The starting design is a nanobody, a single antibody domain, set against a DUF3572 domain-containing protein from Paracoccaceae.

Target sequence: MAAAGRNSPTDFAEALALKALEFLSRRGDLLNVFLGSTGMSADDLRARLSDPEVLAAAMDFLMLDDRWVVDFATEAGINPEKILAVRRQLPGGDLPHWT

Starting nanobody: QVQLVESGGGLVQAGGSLRLACIASGRTSLIYAMAWFRQAPGKEREFVAAINWRDGSTYYGESVKGRFTISRDNAKNTVYLQMNRLKPEDTAVYFCAARSISLGSPSDPKAYQFWGQGTQVTVSS

Predicted structure:
């Protein structure tokens, strides 16, 4: 697959979220837990890899555990704080002001 | 990471009302939606109601629609379940749940990552 033209913040966020899915797939049963939480089969996930809501869900799942976030950031060669910036570029990235 | 504490359970006669509360604490910025589930002895856990944190959309199980109302207090990270016209079949342990993932059915327990300890509701005839 060619990566030409992927230089926008949104393109970076989508690419990183795909790497997050790859990270989850290599860690025991984490991908299966993710699929169960979202109601998707493995085939559903494969068909929806360009869906921003699926990508956002993957990042939300990763952020459930600080150790996963740190390990992933190390593998990806980025600052863990960048994970929050990436999440904001995907659907539902910020919560409304409640307090 | 997120702690949920329920309150307001108790014994009530049929036709009566109760209001449950669930207070979330810890990393509450992770919360996408909150819900109530219930489980009677010997039965599977049943979806009661859910509320989306971001847009306030509500969802109800068919057995409680029209009698129960879910609501939230944004400032207190609290979700309420107002239960009116209670019936003996509403007797169960009621669990508060929270989910951080936007995909998944609001009625599926597997969609919820955080759970409270539960509060007993007993409806006597």

Residues are numbered sequentially along each chain, without an antibody scheme. The nanobody's third binding loop, CDR3, lays Ile101 and Leu103 against the target's helices. Its CDR1 forms a salt bridge from Arg27 to target Asp66, while CDR2 and the framework meet a target loop running from Gly92 to Trp98. All structures and outcomes here come from computation, so better or worse binding is a prediction, never a measurement.

We begin in CDR3, where Ser100 grazes target Asp60 and Leu64. Does threonine in place of Ser100 help, hurt or do nothing? It hurts predicted binding, and the nanobody has no reliable placement. Branching so close to the backbone may suit this loop poorly.

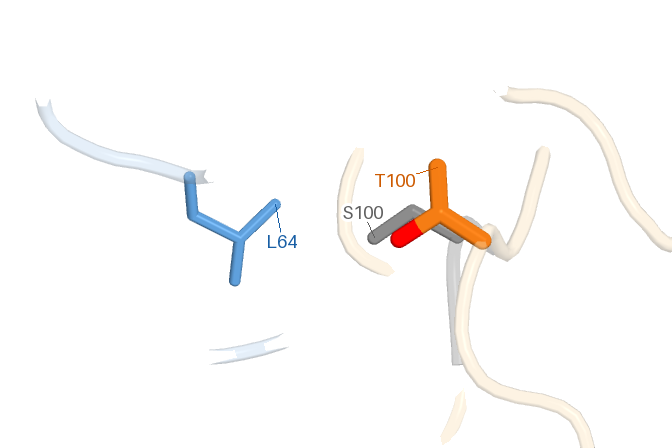
Threonine replaces Ser100 near target Leu64, with the old side chain gray, the new one orange and the target blue. These views use one predicted model apiece and draw its polar contacts as dashes; the discussion ignores those that don't recur across predictions.

Next door, Ile101 rests on target Ala57 and Phe61. True or false: tryptophan in place of Ile101 changes little? False: predicted binding deteriorates sharply. No dependable complex emerges, perhaps because the double ring is too big for the space.

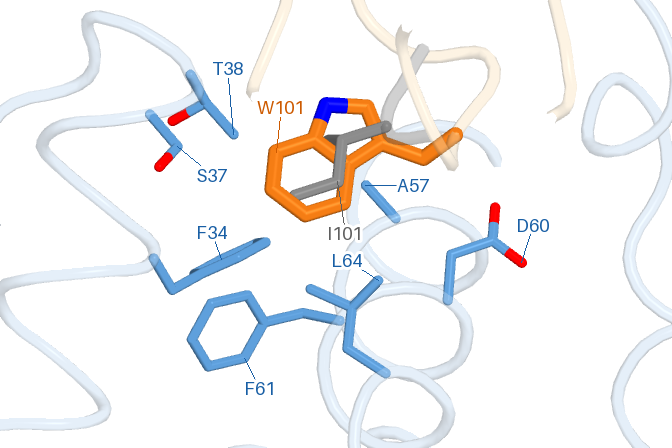
Tryptophan replaces Ile101 near target Ala57, Asp60 and Phe61.

Would phenylalanine in place of Ser100, with its faint touch on target Asp60 and Leu64, leave binding unaffected? No, predicted binding rises. The ring lies against target Met63 and Leu64, probably covering greasy surface that serine cannot reach. The binder's Ser102 also gains hydrogen bonds to target Asp60, though its Arg54 leaves target Leu95. This becomes the best design so far, the base for further swaps.

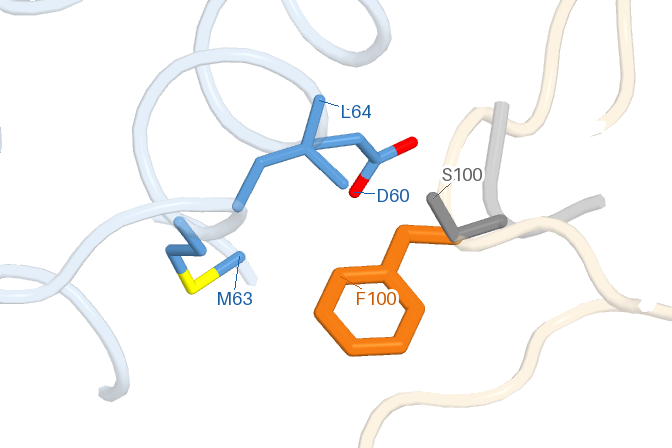
Phenylalanine replaces Ser100 beside target Asp60, Met63 and Leu64.

In CDR1, Ser29 has no lasting contact with the target. With leucine in place of Ser29, is the complex more or less stable? Much less stable, by prediction, and its arrangement is uncertain. The contacts offer no explanation.

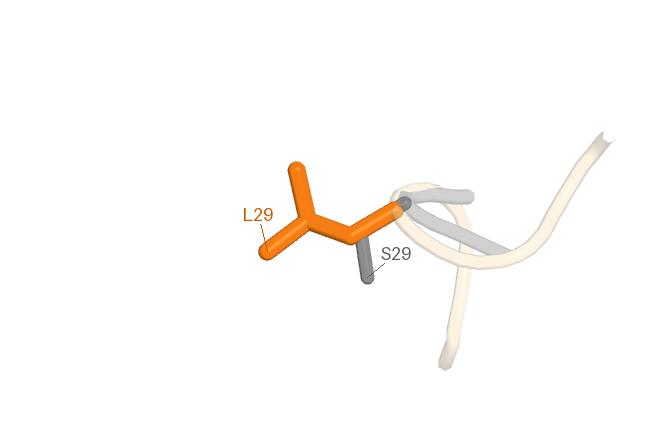
Leucine replaces Ser29, with no target residue close enough to draw.

Arg27 pairs with target Asp66 and hydrogen-bonds to the backbone of target Met63. Would a colleague be right to expect poorer binding with proline in place of Arg27? Yes, the prediction agrees. Proline makes no steady contact, and losing both polar links probably outweighs the binder's Arg54 returning to target Leu95.

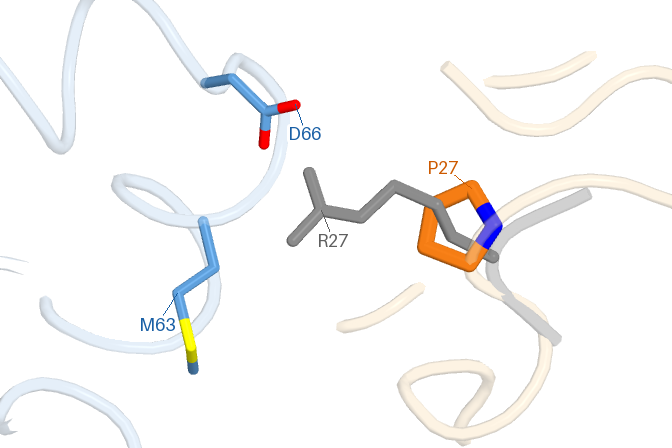
Proline replaces Arg27 near target Met63 and Asp66.

Leu103 in CDR3 nestles among target Thr38, Met40, Val54 and Ala57. Is threonine in place of Leu103 enhancing, neutral or detrimental? Strongly detrimental to predicted affinity, leaving no trustworthy fit. A shorter, more polar side chain presumably fills this mostly hydrophobic patch badly.

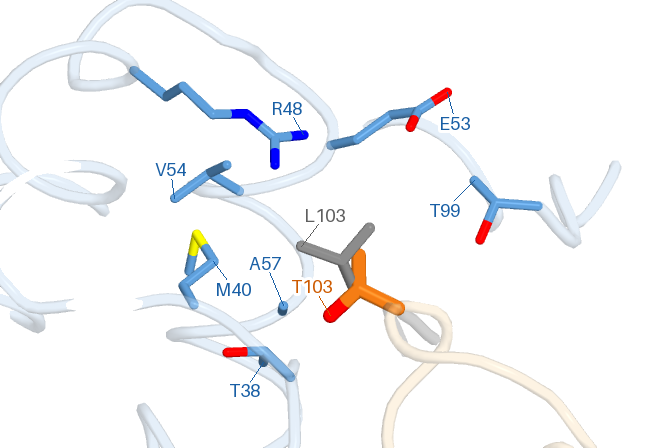
Threonine replaces Leu103 near target Thr38, Val54 and Ala57, overlaid on the earlier pose.

The next step puts aspartate in place of CDR2's Asn52, which touches target Trp98, and tyrosine in place of CDR3's Phe114, which touches target Leu64. True or false: binding hardly moves? False: it is predicted to fall steeply, with the docking unresolved. Both swaps add polarity beside hydrophobic partners, and either could be responsible.

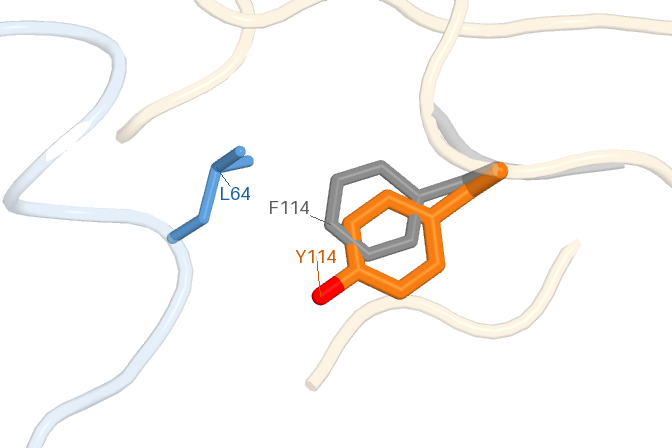
Tyrosine replaces Phe114 near target Leu64, overlaid on the earlier pose.

Arg54 in CDR2 hydrogen-bonds to the backbone of target Gly92 but sits near the like charge of target Arg87. Would tyrosine in place of Arg54 leave binding as it is? No, predicted binding drops and the placement becomes doubtful. A stiff ring may follow the target's loop less well than flexible arginine.

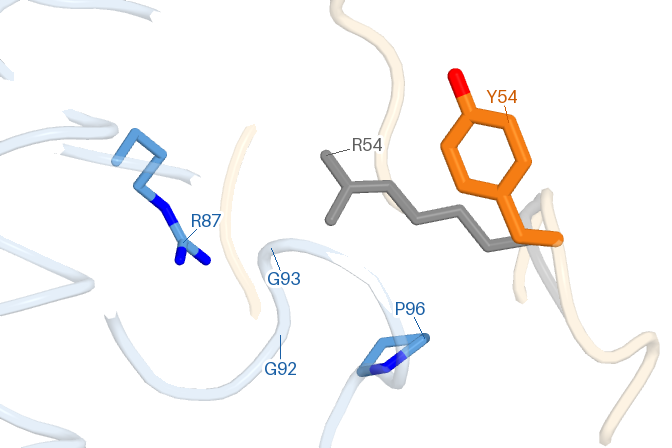
Tyrosine replaces Arg54 near target Arg87 and Gly92, overlaid on the earlier pose.

CDR1's Tyr32 makes no consistent contact with the target. Does histidine in place of Tyr32 stabilize or destabilize the complex? It stabilizes the modelled complex. The nanobody shifts, histidine settles against target Leu95, and the binder's Arg54 loses both its bond to target Gly92 and its closeness to target Arg87. The smaller ring may permit a more comfortable seating. His32 is carried forward.

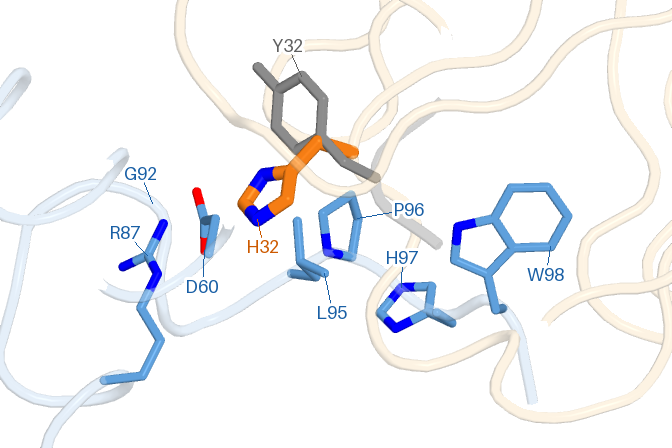
Histidine replaces Tyr32 near target Asp60, Leu95 and Trp98.

Now come serine in place of His32, leucine in place of Trp53 and valine in place of Ile101. The old residues touch target Leu95, Trp98 and the Ala57/Asp60/Phe61 patch, respectively. Is a colleague right to suspect weaker binding? Yes, far weaker in the prediction, with no settled pose. Three contacting side chains shrink together, so the blame cannot be divided.

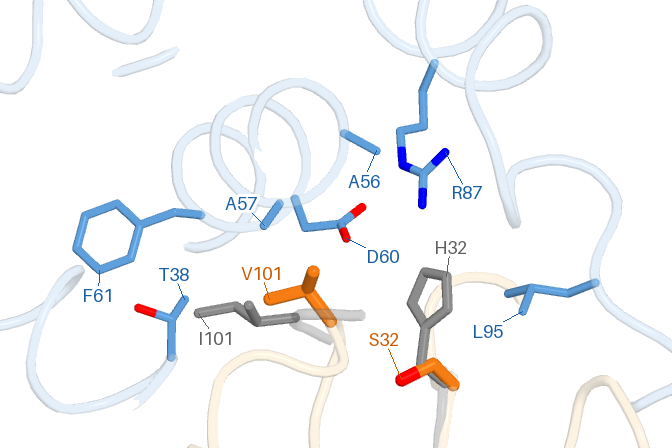
Valine replaces Ile101 and serine replaces His32 near target Ala57, Phe61 and Leu95, overlaid on the earlier pose.

Take phenylalanine in place of Leu103, on its four-residue patch, with glycine in place of Asp108, which brushes target Gly36. Helpful, neutral or harmful? Harmful to predicted binding. Phenylalanine keeps target Thr38 and Met40 but loses Val54 and Ala57, and glycine has no steady partner. The ring may fit poorly, though the glycine could also matter.

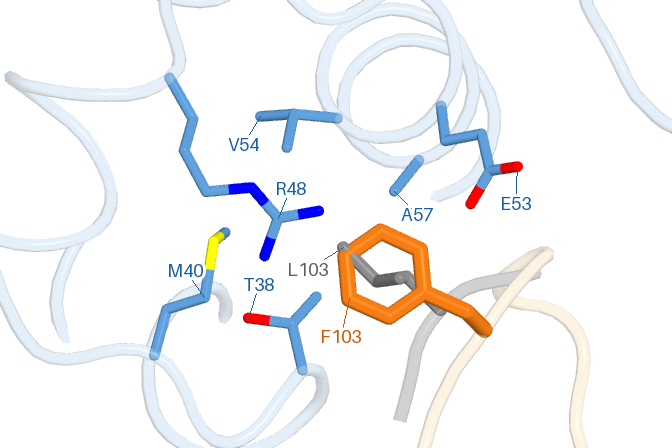
Phenylalanine replaces Leu103 near target Thr38, Met40, Val54 and Ala57.

This step puts asparagine in place of Arg27, the partner of target Met63 and Asp66, and serine in place of Gly104, which skims target Ser37 and Thr38. True or false: little changes? False: predicted binding suffers badly, and no clear docking remains. Asparagine cannot form the salt bridge, and serine may crowd CDR3.

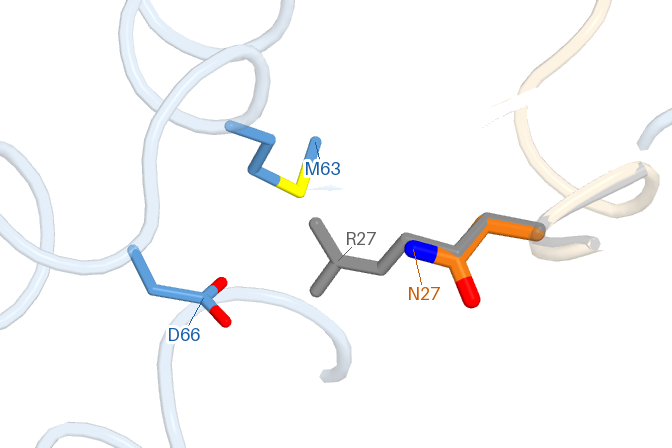
Asparagine replaces Arg27 near target Met63 and Asp66, overlaid on the earlier pose.

Ser29 now grazes target Leu95, Arg54 leans on target Gly92, and Leu103 holds its patch. Is binding unaffected by tryptophan in place of Ser29, aspartate in place of Arg54 and arginine in place of Leu103? No, it is predicted to plunge, with no credible placement. Burying a charge at 103 is one plausible cause among the three swaps.

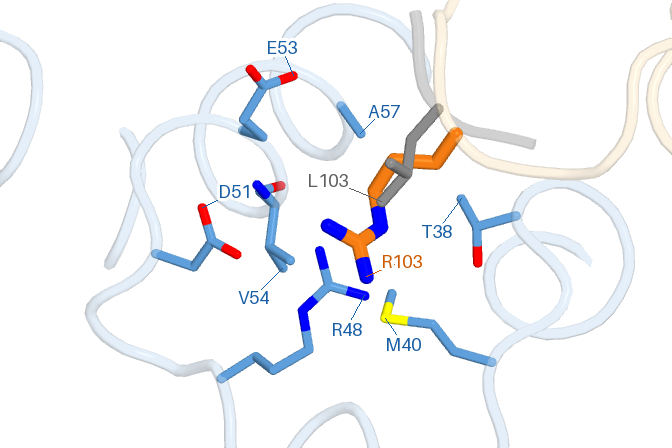
Arginine replaces Leu103 near target Thr38, Glu53 and Val54, overlaid on the earlier pose.

With alanine in place of Gly104, that light contact with target Ser37 and Thr38, is the complex more or less stable? Much less stable in the model, which cannot place it with confidence. One methyl group is enough, suggesting that CDR3 needs glycine's small size or backbone freedom here.

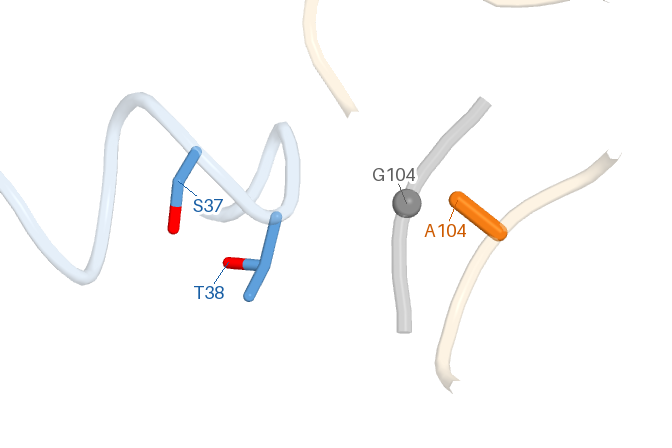
Alanine replaces Gly104 beside target Ser37 and Thr38.

Consider leucine in place of Ser29, at the edge of target Leu95, with arginine in place of CDR3's Lys110, whose backbone hydrogen-bonds to target Ser37. Is a colleague right to bet on poorer binding? No, predicted binding is stronger, and both swaps are kept. Leucine reaches target His97, while arginine retains the backbone bond and adds contact with target Gly36. Leucine fared badly here earlier, so the shifted pose or the accompanying arginine may make the difference.

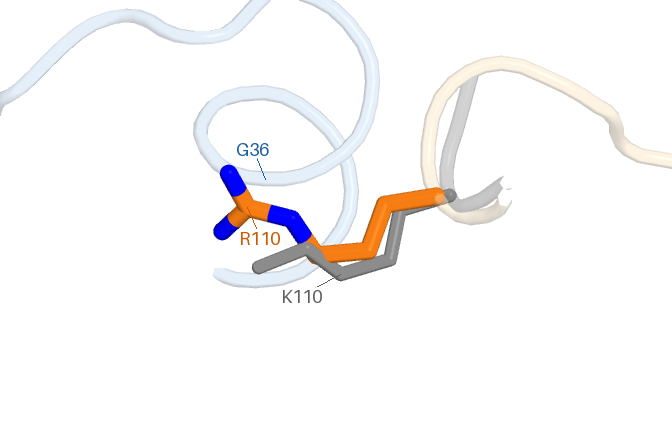
Arginine replaces Lys110 beside target Gly36.

Next are glycine in place of Leu30, isoleucine in place of Leu103 and lysine in place of Arg110. Leu30 brushes target Leu84 and Leu95, Leu103 sits on target Thr38, Glu53, Val54 and Ala57, and Arg110 meets target Gly36 and Ser37. Enhancing, neutral or detrimental? Enhancing, by prediction, and all three carry forward. Isoleucine and lysine keep their predecessors' contacts, while glycine just grazes target Leu95. The binder's His32 gains a hydrogen bond to target Asp60 as its Phe114 leaves target Leu64. That bond may help, but no single swap can take the credit.

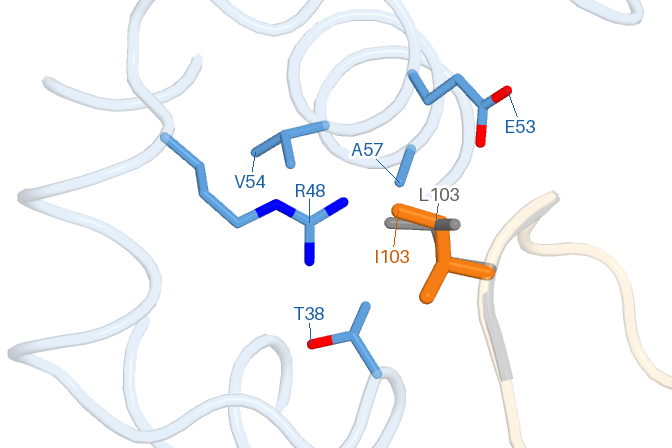
Isoleucine replaces Leu103 among target Thr38, Glu53, Val54 and Ala57.

Arg54 now only skirts target Gly92, Asp94, Leu95 and Pro96. True or false: tyrosine in place of Arg54 makes little difference in this setting? False: predicted binding declines greatly. Tyrosine presses on target Leu95, but the binder's His32 loses that same partner and its Ala24 loses target Trp98. The ring appears to displace more useful contacts.

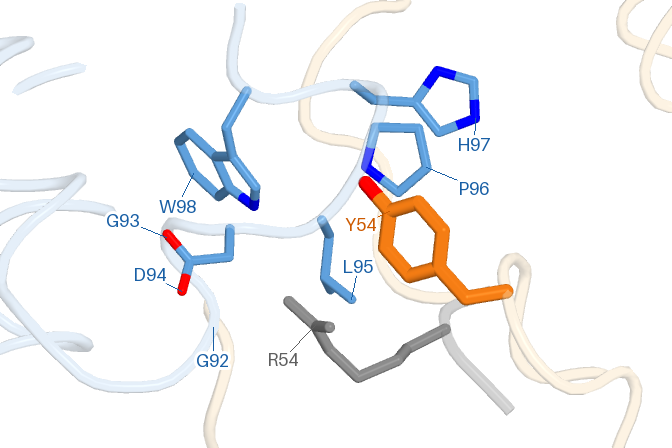
Tyrosine replaces Arg54 along the target loop from Gly92 to Trp98.

Thr28 lies against target Trp98, and Phe100 against target Leu64. Would leucine in place of Thr28 and tryptophan in place of Phe100 leave binding unchanged? No, predicted binding drops a long way. Leucine still meets target Trp98, tryptophan touches target Leu64 and Asp60 and hydrogen-bonds to the latter's backbone, and the binder's Phe114 regains target Leu64. These contacts do not explain the loss.

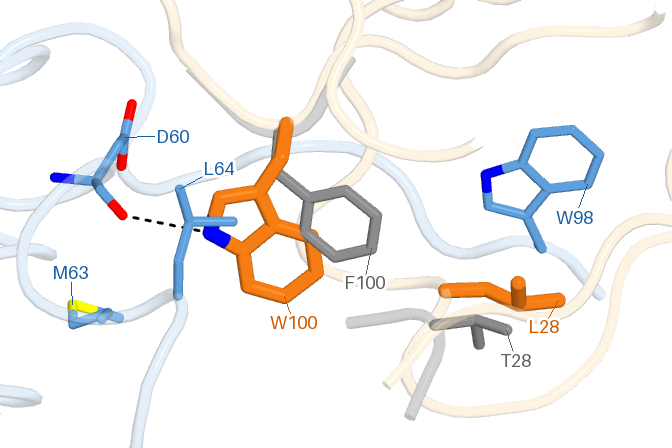
Tryptophan replaces Phe100 and leucine replaces Thr28 near target Asp60, Leu64 and Trp98.

The best design overall differs from the start by Leu29, Gly30, His32, Phe100 and Ile103. It is predicted to bind far better, with a confidently modelled interface.

Final nanobody: QVQLVESGGGLVQAGGSLRLACIASGRTLGIHAMAWFRQAPGKEREFVAAINWRDGSTYYGESVKGRFTISRDNAKNTVYLQMNRLKPEDTAVYFCAARFISIGSPSDPKAYQFWGQGTQVTVSS

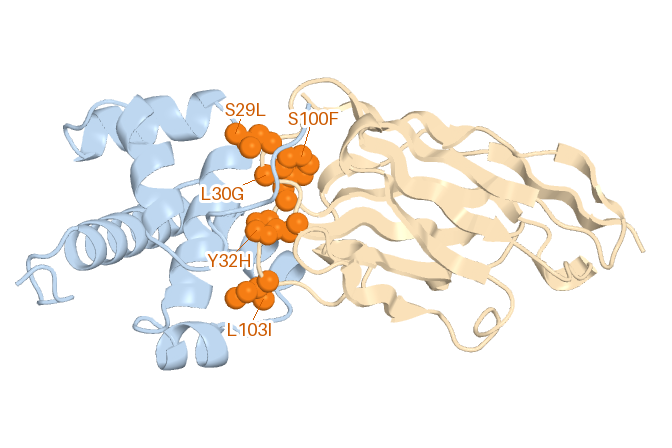
The final complex, with the target pale blue, the binder pale orange and the changed side chains as orange spheres.

Against this target, the predictions favor a CDR3 with closely fitted hydrophobic side chains: phenylalanine at 100 on target Leu64, isoleucine at 101 on target Ala57 and Phe61, and isoleucine or leucine at 103 on target Thr38, Val54 and Ala57. Polar anchors surround them, with the binder's Arg27 pairing with target Asp66, His32 and Ser102 bonding to target Asp60, and the backbone at 110 bonding to target Ser37. At the target's loop, His32 covers Leu95, while the binder's Ala24, Thr28, Ile31, Trp53 and Asn77 gather around Trp98.

The predictions argue against threonine at 100, tryptophan at 101, a polar side chain at 103, tyrosine at 54, and giving up Arg27 or Gly104. Extra bulk is favored only where there seems to be room for it, and a swap's value can depend on the rest of the design.